# Nanobody replacements against a YARHG domain protein

The target was a YARHG domain-containing protein from an unclassified Hyphomicrobium, possibly just one domain of it. Its site combined loops with exposed backbone and helices carrying hydrophobic and acidic side chains.

Target sequence: MKRAFYVVVALAFAGPAMAGDEDPARLCFEDVGCVQNRVIARADAERLGCDQLWTVRNGIFAARGYCFHTERGKQEFGNDGCRYPVQEDVPLNDFERANIRIIQSIEKRRGC

Starting nanobody: EVQLVESGGGLVQAGDSLRLSCTASGRTFSIPLVAWFRQAPGKEREFVSVIRRSDGSTDYADSVRGRFSISADSAKNTVYLQMNSLKPEDTAVYYCAVRYYWLEGRQRPPKGYRHWGQGTQVTVSS

Predicted complex (target, then binder):
């Protein structure tokens, strides 16, 4: 990450870039931490309620440009600047996929 | 449960400065994202500024950039909005609000802000 005085990208996501271009601070939650560059601890996710689990999982899609079709997703994250209307097309990295699986496993067990 | 209390509003003249405070209570954890919004009479609530407390990252609405400055004092669980070169157009009720996650590029809409203060009135006369 460069902190040059001439960086004019006001919190906009970097475009396609070389290896190491992801900013670990782009999506971070108080209770489970940053979710794009690490696998969350299952114990931390287990402390979350169904609403919080939904918010973390859908936040991952929002951060990667998913265009929500549900009112809940639009109200929580909005669609401004979204790029992918089909969830399966959203480009996720290995950490994000692992975190979604952890969260979905917990949601399924609880009947969320 | 988080409670937010704004203070520092008042009546001032154009060109004056004010500093608003937003103090959080009821939680033992840092609040990761604190924003200021404002609502003028007859208008929709609009974004003013936001700070991410973990790294001090900030953002500002274009209408206040260069005049307003947001900062945090972690020891006091307080976020400040320094408002310089105030204009009559800055007249509004100012609200602080908190969100429990940072999402780059998405911090400006009021969506996702779970707790709001009662508001403090700022009136700027010509």
């Amino acid at each position: 990450m460069k902190r040059a005085f001439y960086v004019v990208v006001a919190l906009a996501f970097a475009g396609p870039a070389m290896a190491g271009d992801e900013d670990p601070a782009r999506l971070c939650f108080e209770d489970v931490g940053c979710v794009q560059n690490r696998v969350i601890a299952r114990a931390d996710a287990e402390r979350l309620g169904c609403d919080q689990l939904w918010t973390v999982r859908n936040g991952i899609f929002a951060a990667r440009g998913y265009c929500f079709h549900t009112e809940r997703g639009k109200q929580e994250f909005g669609n401004d600047g979204c790029r992918y209307p089909v969830q399966e097309d959203v480009p996720l990295n290995d950490f994000e996929r692992a975190n979604i699986r952890i969260i979905q496993s917990i949601e399924k067990r609880r009947g969320c | 449960e988080v409670q937010l209390v704004e203070s520092g509003g008042g009546l001032v003249q154009a060109g004056d400065s004010l500093r608003l405070s937003c103090t959080a209570s009821g939680r033992t954890f840092s609040i990761p994202l604190v924003a200021w919004f404002r609502q003028a009479p007859g208008k929709e609530r609009e974004f003013v500024s936001v700070i991410r407390r973990s790294d001090g990252s900030t953002d500002y609405a274009d209408s206040v950039r260069g005049r307003f400055s947001i900062s945090a004092d972690s020891a006091k669980n307080t976020v400040y909005l320094q408002m310089n070169s105030l204009k009559p157009e800055d007249t509004a009720v100012y609200y602080c609000a908190v969100r429990y996650y940072w999402l780059e590029g998405r911090q400006r809409p009021p969506k996702g802000y779970r707790h709001w203060g009662q508001g403090t009135q700022v009136t700027v006369s010509s």

Numbering runs sequentially along each chain, without an antibody scheme. All structures, and every gain, loss or tie in binding, were computed rather than measured.

Initially, binder CDR3 made most of the contacts, reaching the target's Arg26–Phe29 loop and its Asp51, Ala63, Glu76 and Phe77. Binder Pro32 in CDR1 touched target Glu30. Each mutant was compared with the working design, the best up to that point.

## p.Trp102Leu + p.Lys111His

Predicted affinity increased, and this mutant became the working design. In CDR3, Leu102 kept tryptophan's backbone hydrogen bond to target Cys28. Lys111 had rested against target Gln75 and Glu76, whereas His111 met Gln75, Phe77 and Gly78. Binder Gly112 gained a backbone bond to target Glu76. The compact ring may have fitted better, though neither replacement was isolated.

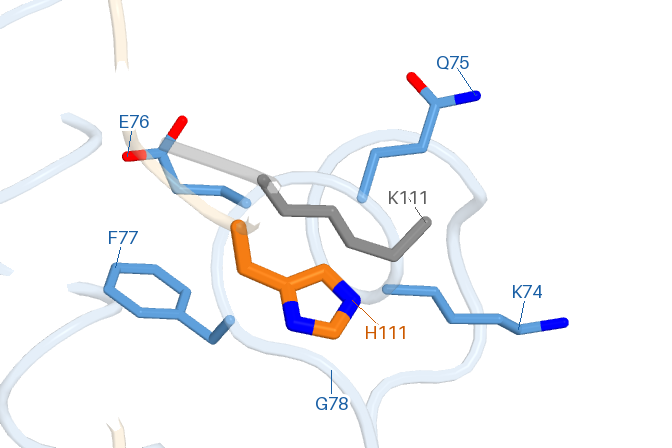
p.Lys111His beside target Gln75–Gly78, with the old side chain gray, the new one orange and target residues blue. In every panel, a dashed line is a polar contact in that particular model; the description keeps to bonds found in a majority of the models.

## p.Leu103Phe + p.Glu104Gln

Computed binding went down. Leu103 had contacted target Ala25, Leu27 and Ala63; phenylalanine exchanged Ala25 for Ala62 and Phe77, and the pose shifted. Gln104 retained the backbone bond to target Arg26 but lost its packing there. Extra bulk or the missing negative charge could have been responsible.

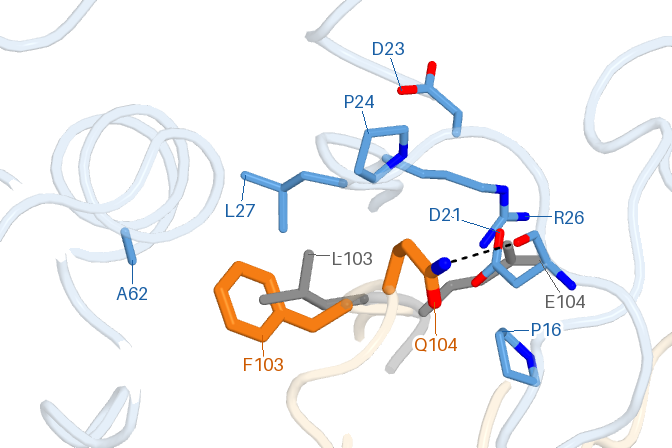
p.Leu103Phe + p.Glu104Gln near target Arg26, Leu27 and Ala62, with the old binder overlaid on the new pose.

## p.Leu103Tyr + p.Arg114Gln

Predicted affinity fell sharply, and no reliable pose emerged. Binder Arg114 had formed salt bridges with target Asp51 and Glu76 and a hydrogen bond with Thr55. Neutral glutamine cannot form salt bridges, and tyrosine may have crowded leucine's hydrophobic patch.

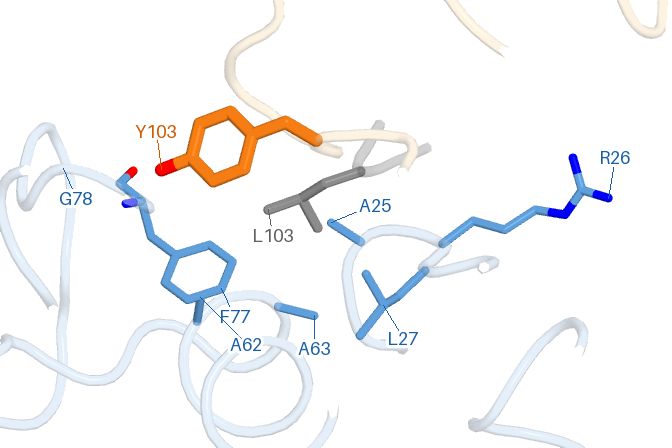
p.Leu103Tyr modelled on the earlier pose, near target Leu27, Ala63 and Phe77.

## p.Leu102Tyr + p.Gly112Asn

This pair was predicted to weaken binding greatly. Tyr102 preserved the bond to target Cys28, but Asn112 lost glycine's backbone bond to target Glu76 and found no stable contact. The pose moved, and binder His111 left target Phe77. The loop may have needed glycine's small size or flexibility.

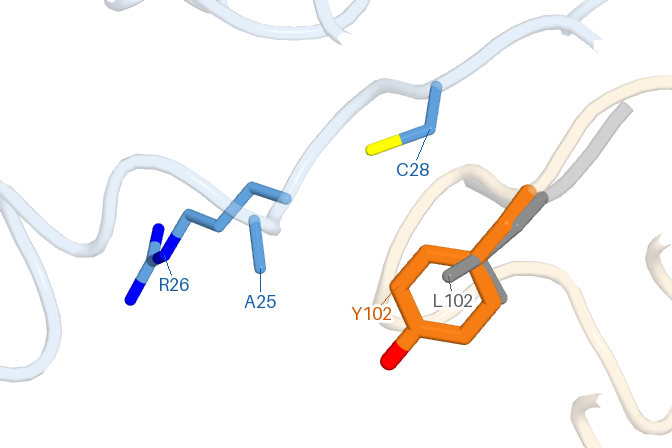
p.Leu102Tyr beside target Ala25, Arg26 and Cys28.

## p.Leu102Thr + p.Leu103Val

Computed binding dropped steeply. Thr102 still bonded to the target Cys28 backbone, while the shorter Val103 kept target Leu27 and Ala63 but lost Ala25. These modest contact changes did not explain so large a decrease.

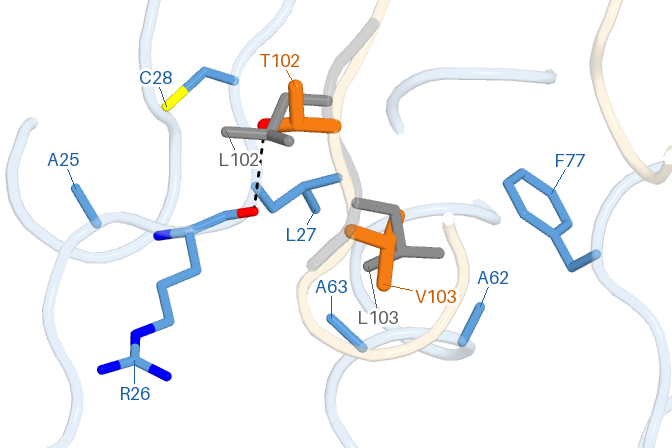
p.Leu102Thr + p.Leu103Val against target Ala25–Cys28 and Ala63.

## p.Leu102Met + p.Arg106Gln

Predicted affinity decreased. Met102 kept its backbone bond and added packing against target Arg26 and Cys28. However, binder Arg106 had donated hydrogen bonds to the backbone of target Ala62 and Phe77, while the shorter glutamine only grazed Phe77. That loss plausibly outweighed the added packing.

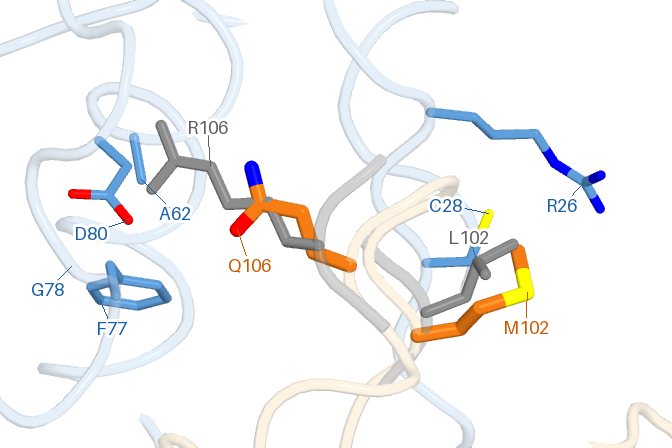
p.Leu102Met + p.Arg106Gln near target Arg26, Cys28, Ala62 and Phe77.

## p.Leu103Ile + p.Gly112Tyr

Computed binding went down severely, leaving the placement uncertain. Isoleucine conserved leucine's size and hydrophobicity, whereas tyrosine put a large ring where binder Gly112 had bonded to the target Glu76 backbone. The latter seemed the likelier disruption.

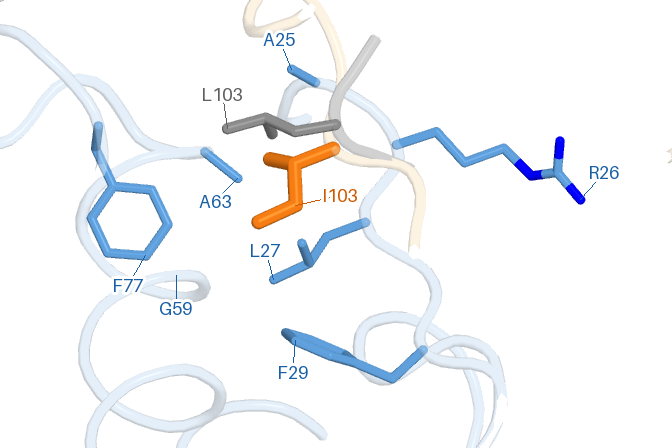
p.Leu103Ile modelled on the earlier pose, near target Leu27, Ala63 and Phe77.

## p.Pro32Thr + p.Leu103Ile

These replacements were predicted to strengthen binding, and both entered the working design. Binder Pro32 had by now only brushed target Glu30; threonine, which can donate hydrogen bonds, bonded to its backbone. Ile103 kept target Leu27 and Ala63 and traded Ala25 for Phe77. Binder Ser30 also gained a hydrogen bond to target Asp31, and binder Tyr101 reached target Leu27. Isoleucine's acceptability here further implicated Tyr112 in the preceding mutant.

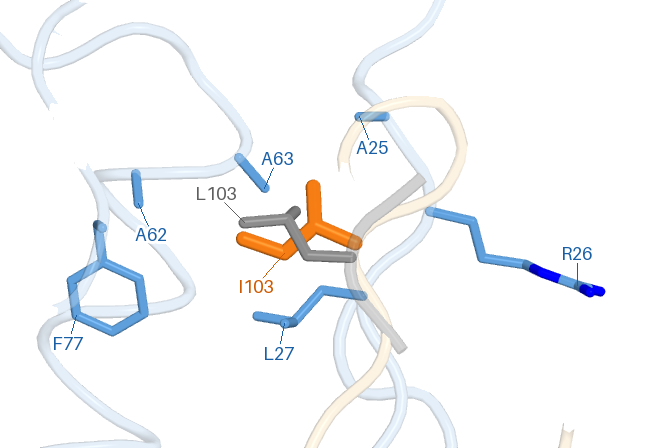
p.Leu103Ile among target Ala25, Leu27, Ala63 and Phe77.

## p.Ile31Ser + p.Arg114Leu

Predicted affinity decreased heavily, with no dependable pose. Ile31 in CDR1 had scarcely met target Glu30, but Leu114 could not reproduce arginine's salt bridges to target Asp51 and Glu76. This second loss of the arginine suggested that the acidic patch needed a positive partner.

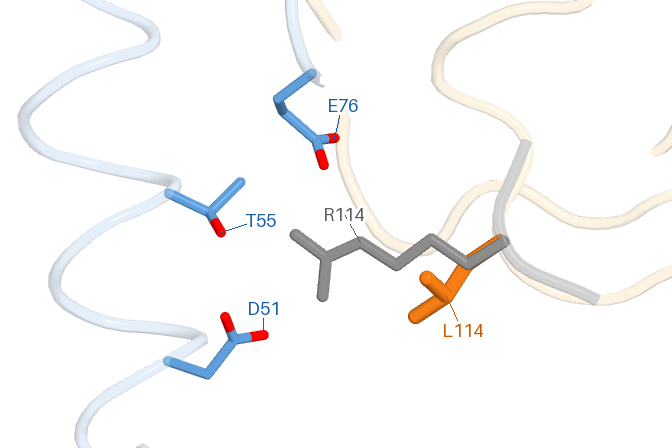
p.Arg114Leu modelled on the earlier pose, facing target Asp51, Thr55 and Glu76.

## p.Ile103Asn + p.His111Gly

Computed binding plunged, and the complex could not be placed reliably. Polar asparagine probably suited target Leu27, Ala63 and Phe77 poorly. Glycine removed the histidine ring that had rested on target Phe77 and Gly78 and hydrogen-bonded to the Phe77 backbone.

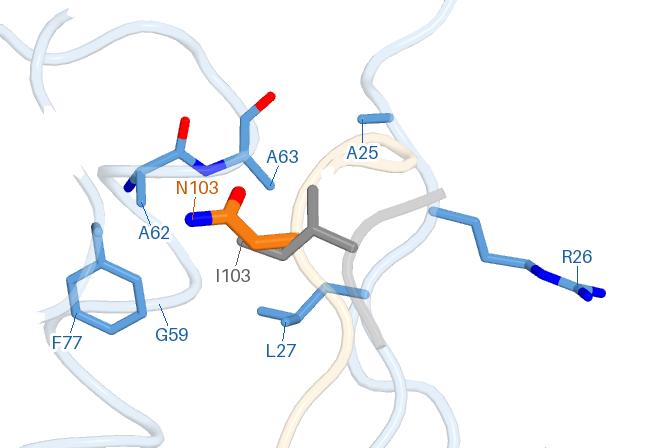
p.Ile103Asn modelled on the earlier pose, near target Leu27, Ala63 and Phe77.

## p.Arg52Lys + p.Gly112Asp

A large decrease in affinity was predicted, without a trustworthy pose. Arg52 in CDR2 had touched target Cys28 and lain near the like-charged target Arg26; lysine kept that charge. Gly112 had only skimmed target Gln75 and Glu76 in this working design, but aspartate may have added crowding and repulsion from Glu76.

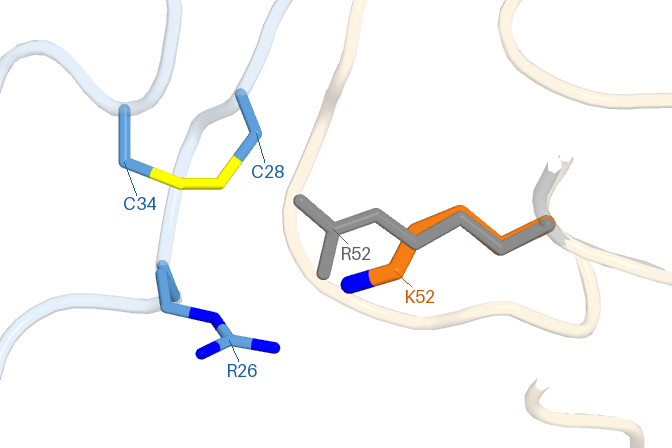
p.Arg52Lys modelled on the earlier pose, near target Arg26, Cys28 and Cys34.

## p.Ile31Lys + p.Glu104Asp

Computed binding fell substantially. Unlike isoleucine, Lys31 lay along target Cys28–Glu30 and made a backbone bond to Glu30. The shorter Asp104 kept its backbone bond to target Arg26 but lost the salt bridge glutamate had been making. The pose shifted, and binder Ser30 and Thr32 lost their earlier hydrogen bonds. New contacts, including a salt bridge from binder Arg27 to target Asp31, apparently did not compensate.

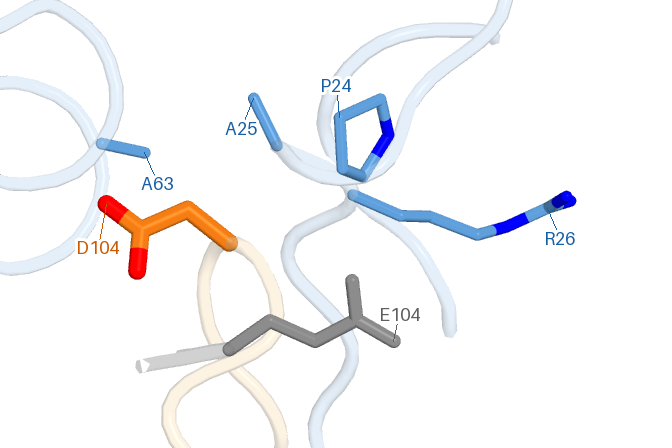
p.Glu104Asp near target Ala25 and Arg26, with the old binder overlaid on the new pose.

## p.Phe29His + p.Leu102Asp

Predicted affinity rose, making this the working design. Binder His29, like phenylalanine, made only marginal contact with target Glu30 and Asp31, and Asp102 kept the backbone bond to target Cys28. Binder Arg53 gained packing against target Glu30, while binder Glu104 lost its salt bridge to target Arg26. The contacts offered no clear explanation for the gain.

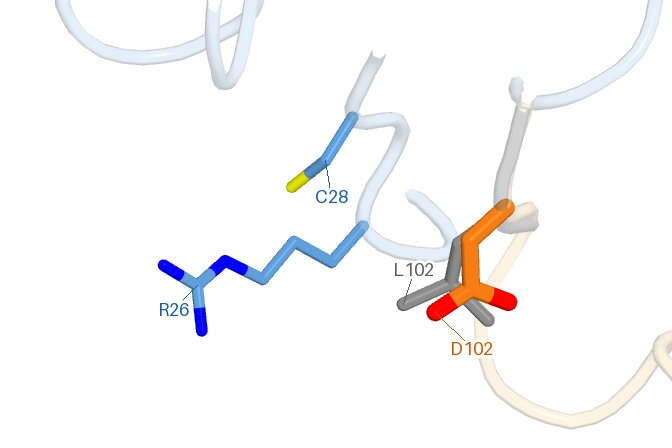
p.Leu102Asp beside target Arg26 and Cys28.

## p.Ile31Arg + p.Asp102Ser

Computed binding went down markedly. Ser102 retained the bond to target Cys28. Arg31 went beyond isoleucine's faint contact, bonding to the target Phe29 backbone and touching Glu30 and Gly33. Meanwhile, binder Ser30, Thr32 and Arg53 lost their contacts. As with lysine, a long basic side chain at 31 may have displaced a better CDR1 arrangement.

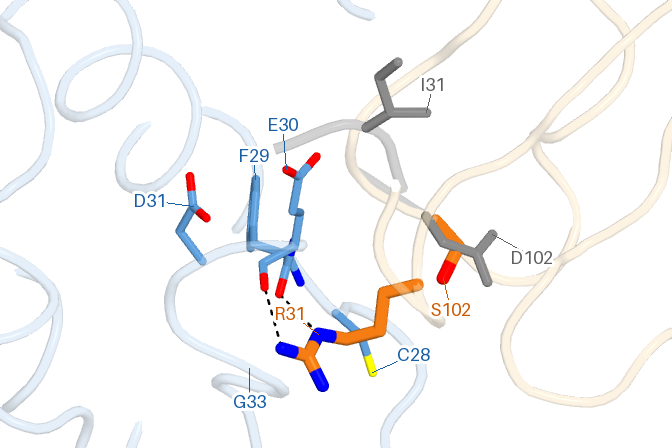
p.Ile31Arg + p.Asp102Ser along target Cys28–Asp31 and Gly33.

## p.Ser30Asp + p.Tyr100Trp

Predicted affinity was essentially unchanged, so the working design stayed. Binder Asp30 replaced serine's hydrogen bond to target Asp31 with a like-charge encounter. Binder Tyr100 had just reached target Phe29, whereas tryptophan covered Phe29, Gln52, Thr55 and Val56. The two effects may have cancelled.

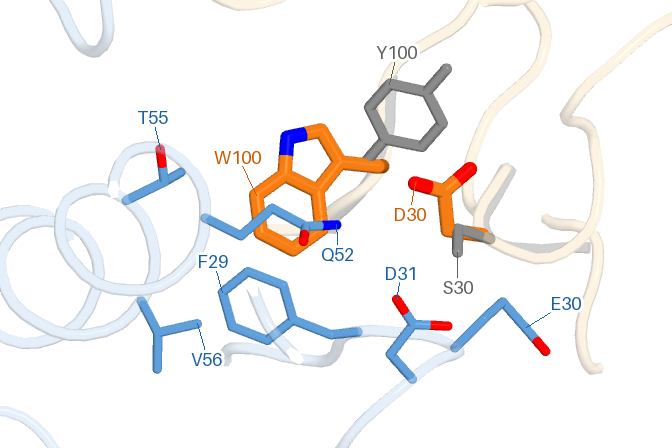
p.Ser30Asp + p.Tyr100Trp near target Phe29, Asp31, Gln52 and Val56, with the old binder overlaid on the new pose.

## p.Tyr101Leu + p.His111Lys

The pair was predicted to weaken binding drastically and gave no credible pose. Binder Tyr101 had nestled among target Leu27, Phe29, Thr55, Glu76 and Phe77, hydrogen-bonding to Glu76's backbone and side chain. Leucine lacks both ring and hydroxyl. Since the starting design had accommodated Lys111, losing tyrosine was probably the greater cost.

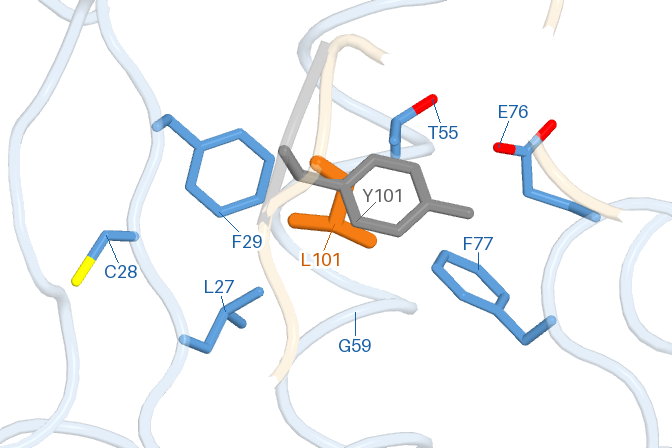
p.Tyr101Leu modelled on the earlier pose, among target Leu27, Phe29, Thr55, Glu76 and Phe77.

## The final design and the target's preferences

The best design carried p.Phe29His + p.Pro32Thr + p.Trp102Asp + p.Leu103Ile + p.Lys111His. Its predicted affinity was far above the starting design's, and its interface was modelled with confidence.

Final nanobody: EVQLVESGGGLVQAGDSLRLSCTASGRTHSITLVAWFRQAPGKEREFVSVIRRSDGSTDYADSVRGRFSISADSAKNTVYLQMNSLKPEDTAVYYCAVRYYDIEGRQRPPHGYRHWGQGTQVTVSS

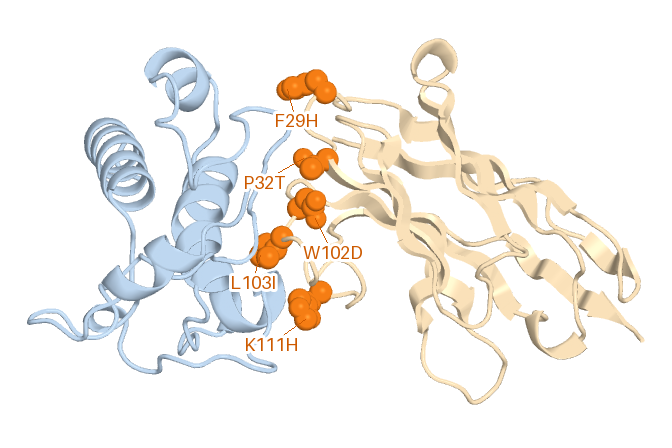
The final complex, with the target pale blue, the binder pale orange and side chains differing from the start as orange spheres.

Because replacements came in pairs, preferences at single positions remained inferences. The predictions favored a CDR3 core with Tyr101 for packing and hydrogen bonding, and a medium aliphatic residue at 103 against target Leu27, Ala63 and Phe77. They favored Arg114 opposite target Asp51 and Glu76, Arg106 reaching target backbone, His111 against target Phe77, and glycine at 112.

Binder positions 102 and 104 paired through their backbones with target Cys28 and Arg26. The best design had aspartate and glutamate there, though no simple side-chain rule emerged for 102. In CDR1, the predictions favored small hydroxyl-bearing residues at 30 and 32, bonding to target Asp31 and Glu30.

They disfavored any tested side chain at 112, neutral residues at 106 or 114, leucine at 101, long basic residues at 31, and aromatic, polar or smaller residues at 103. Added contacts did not reliably raise computed binding when existing hydrogen bonds were lost.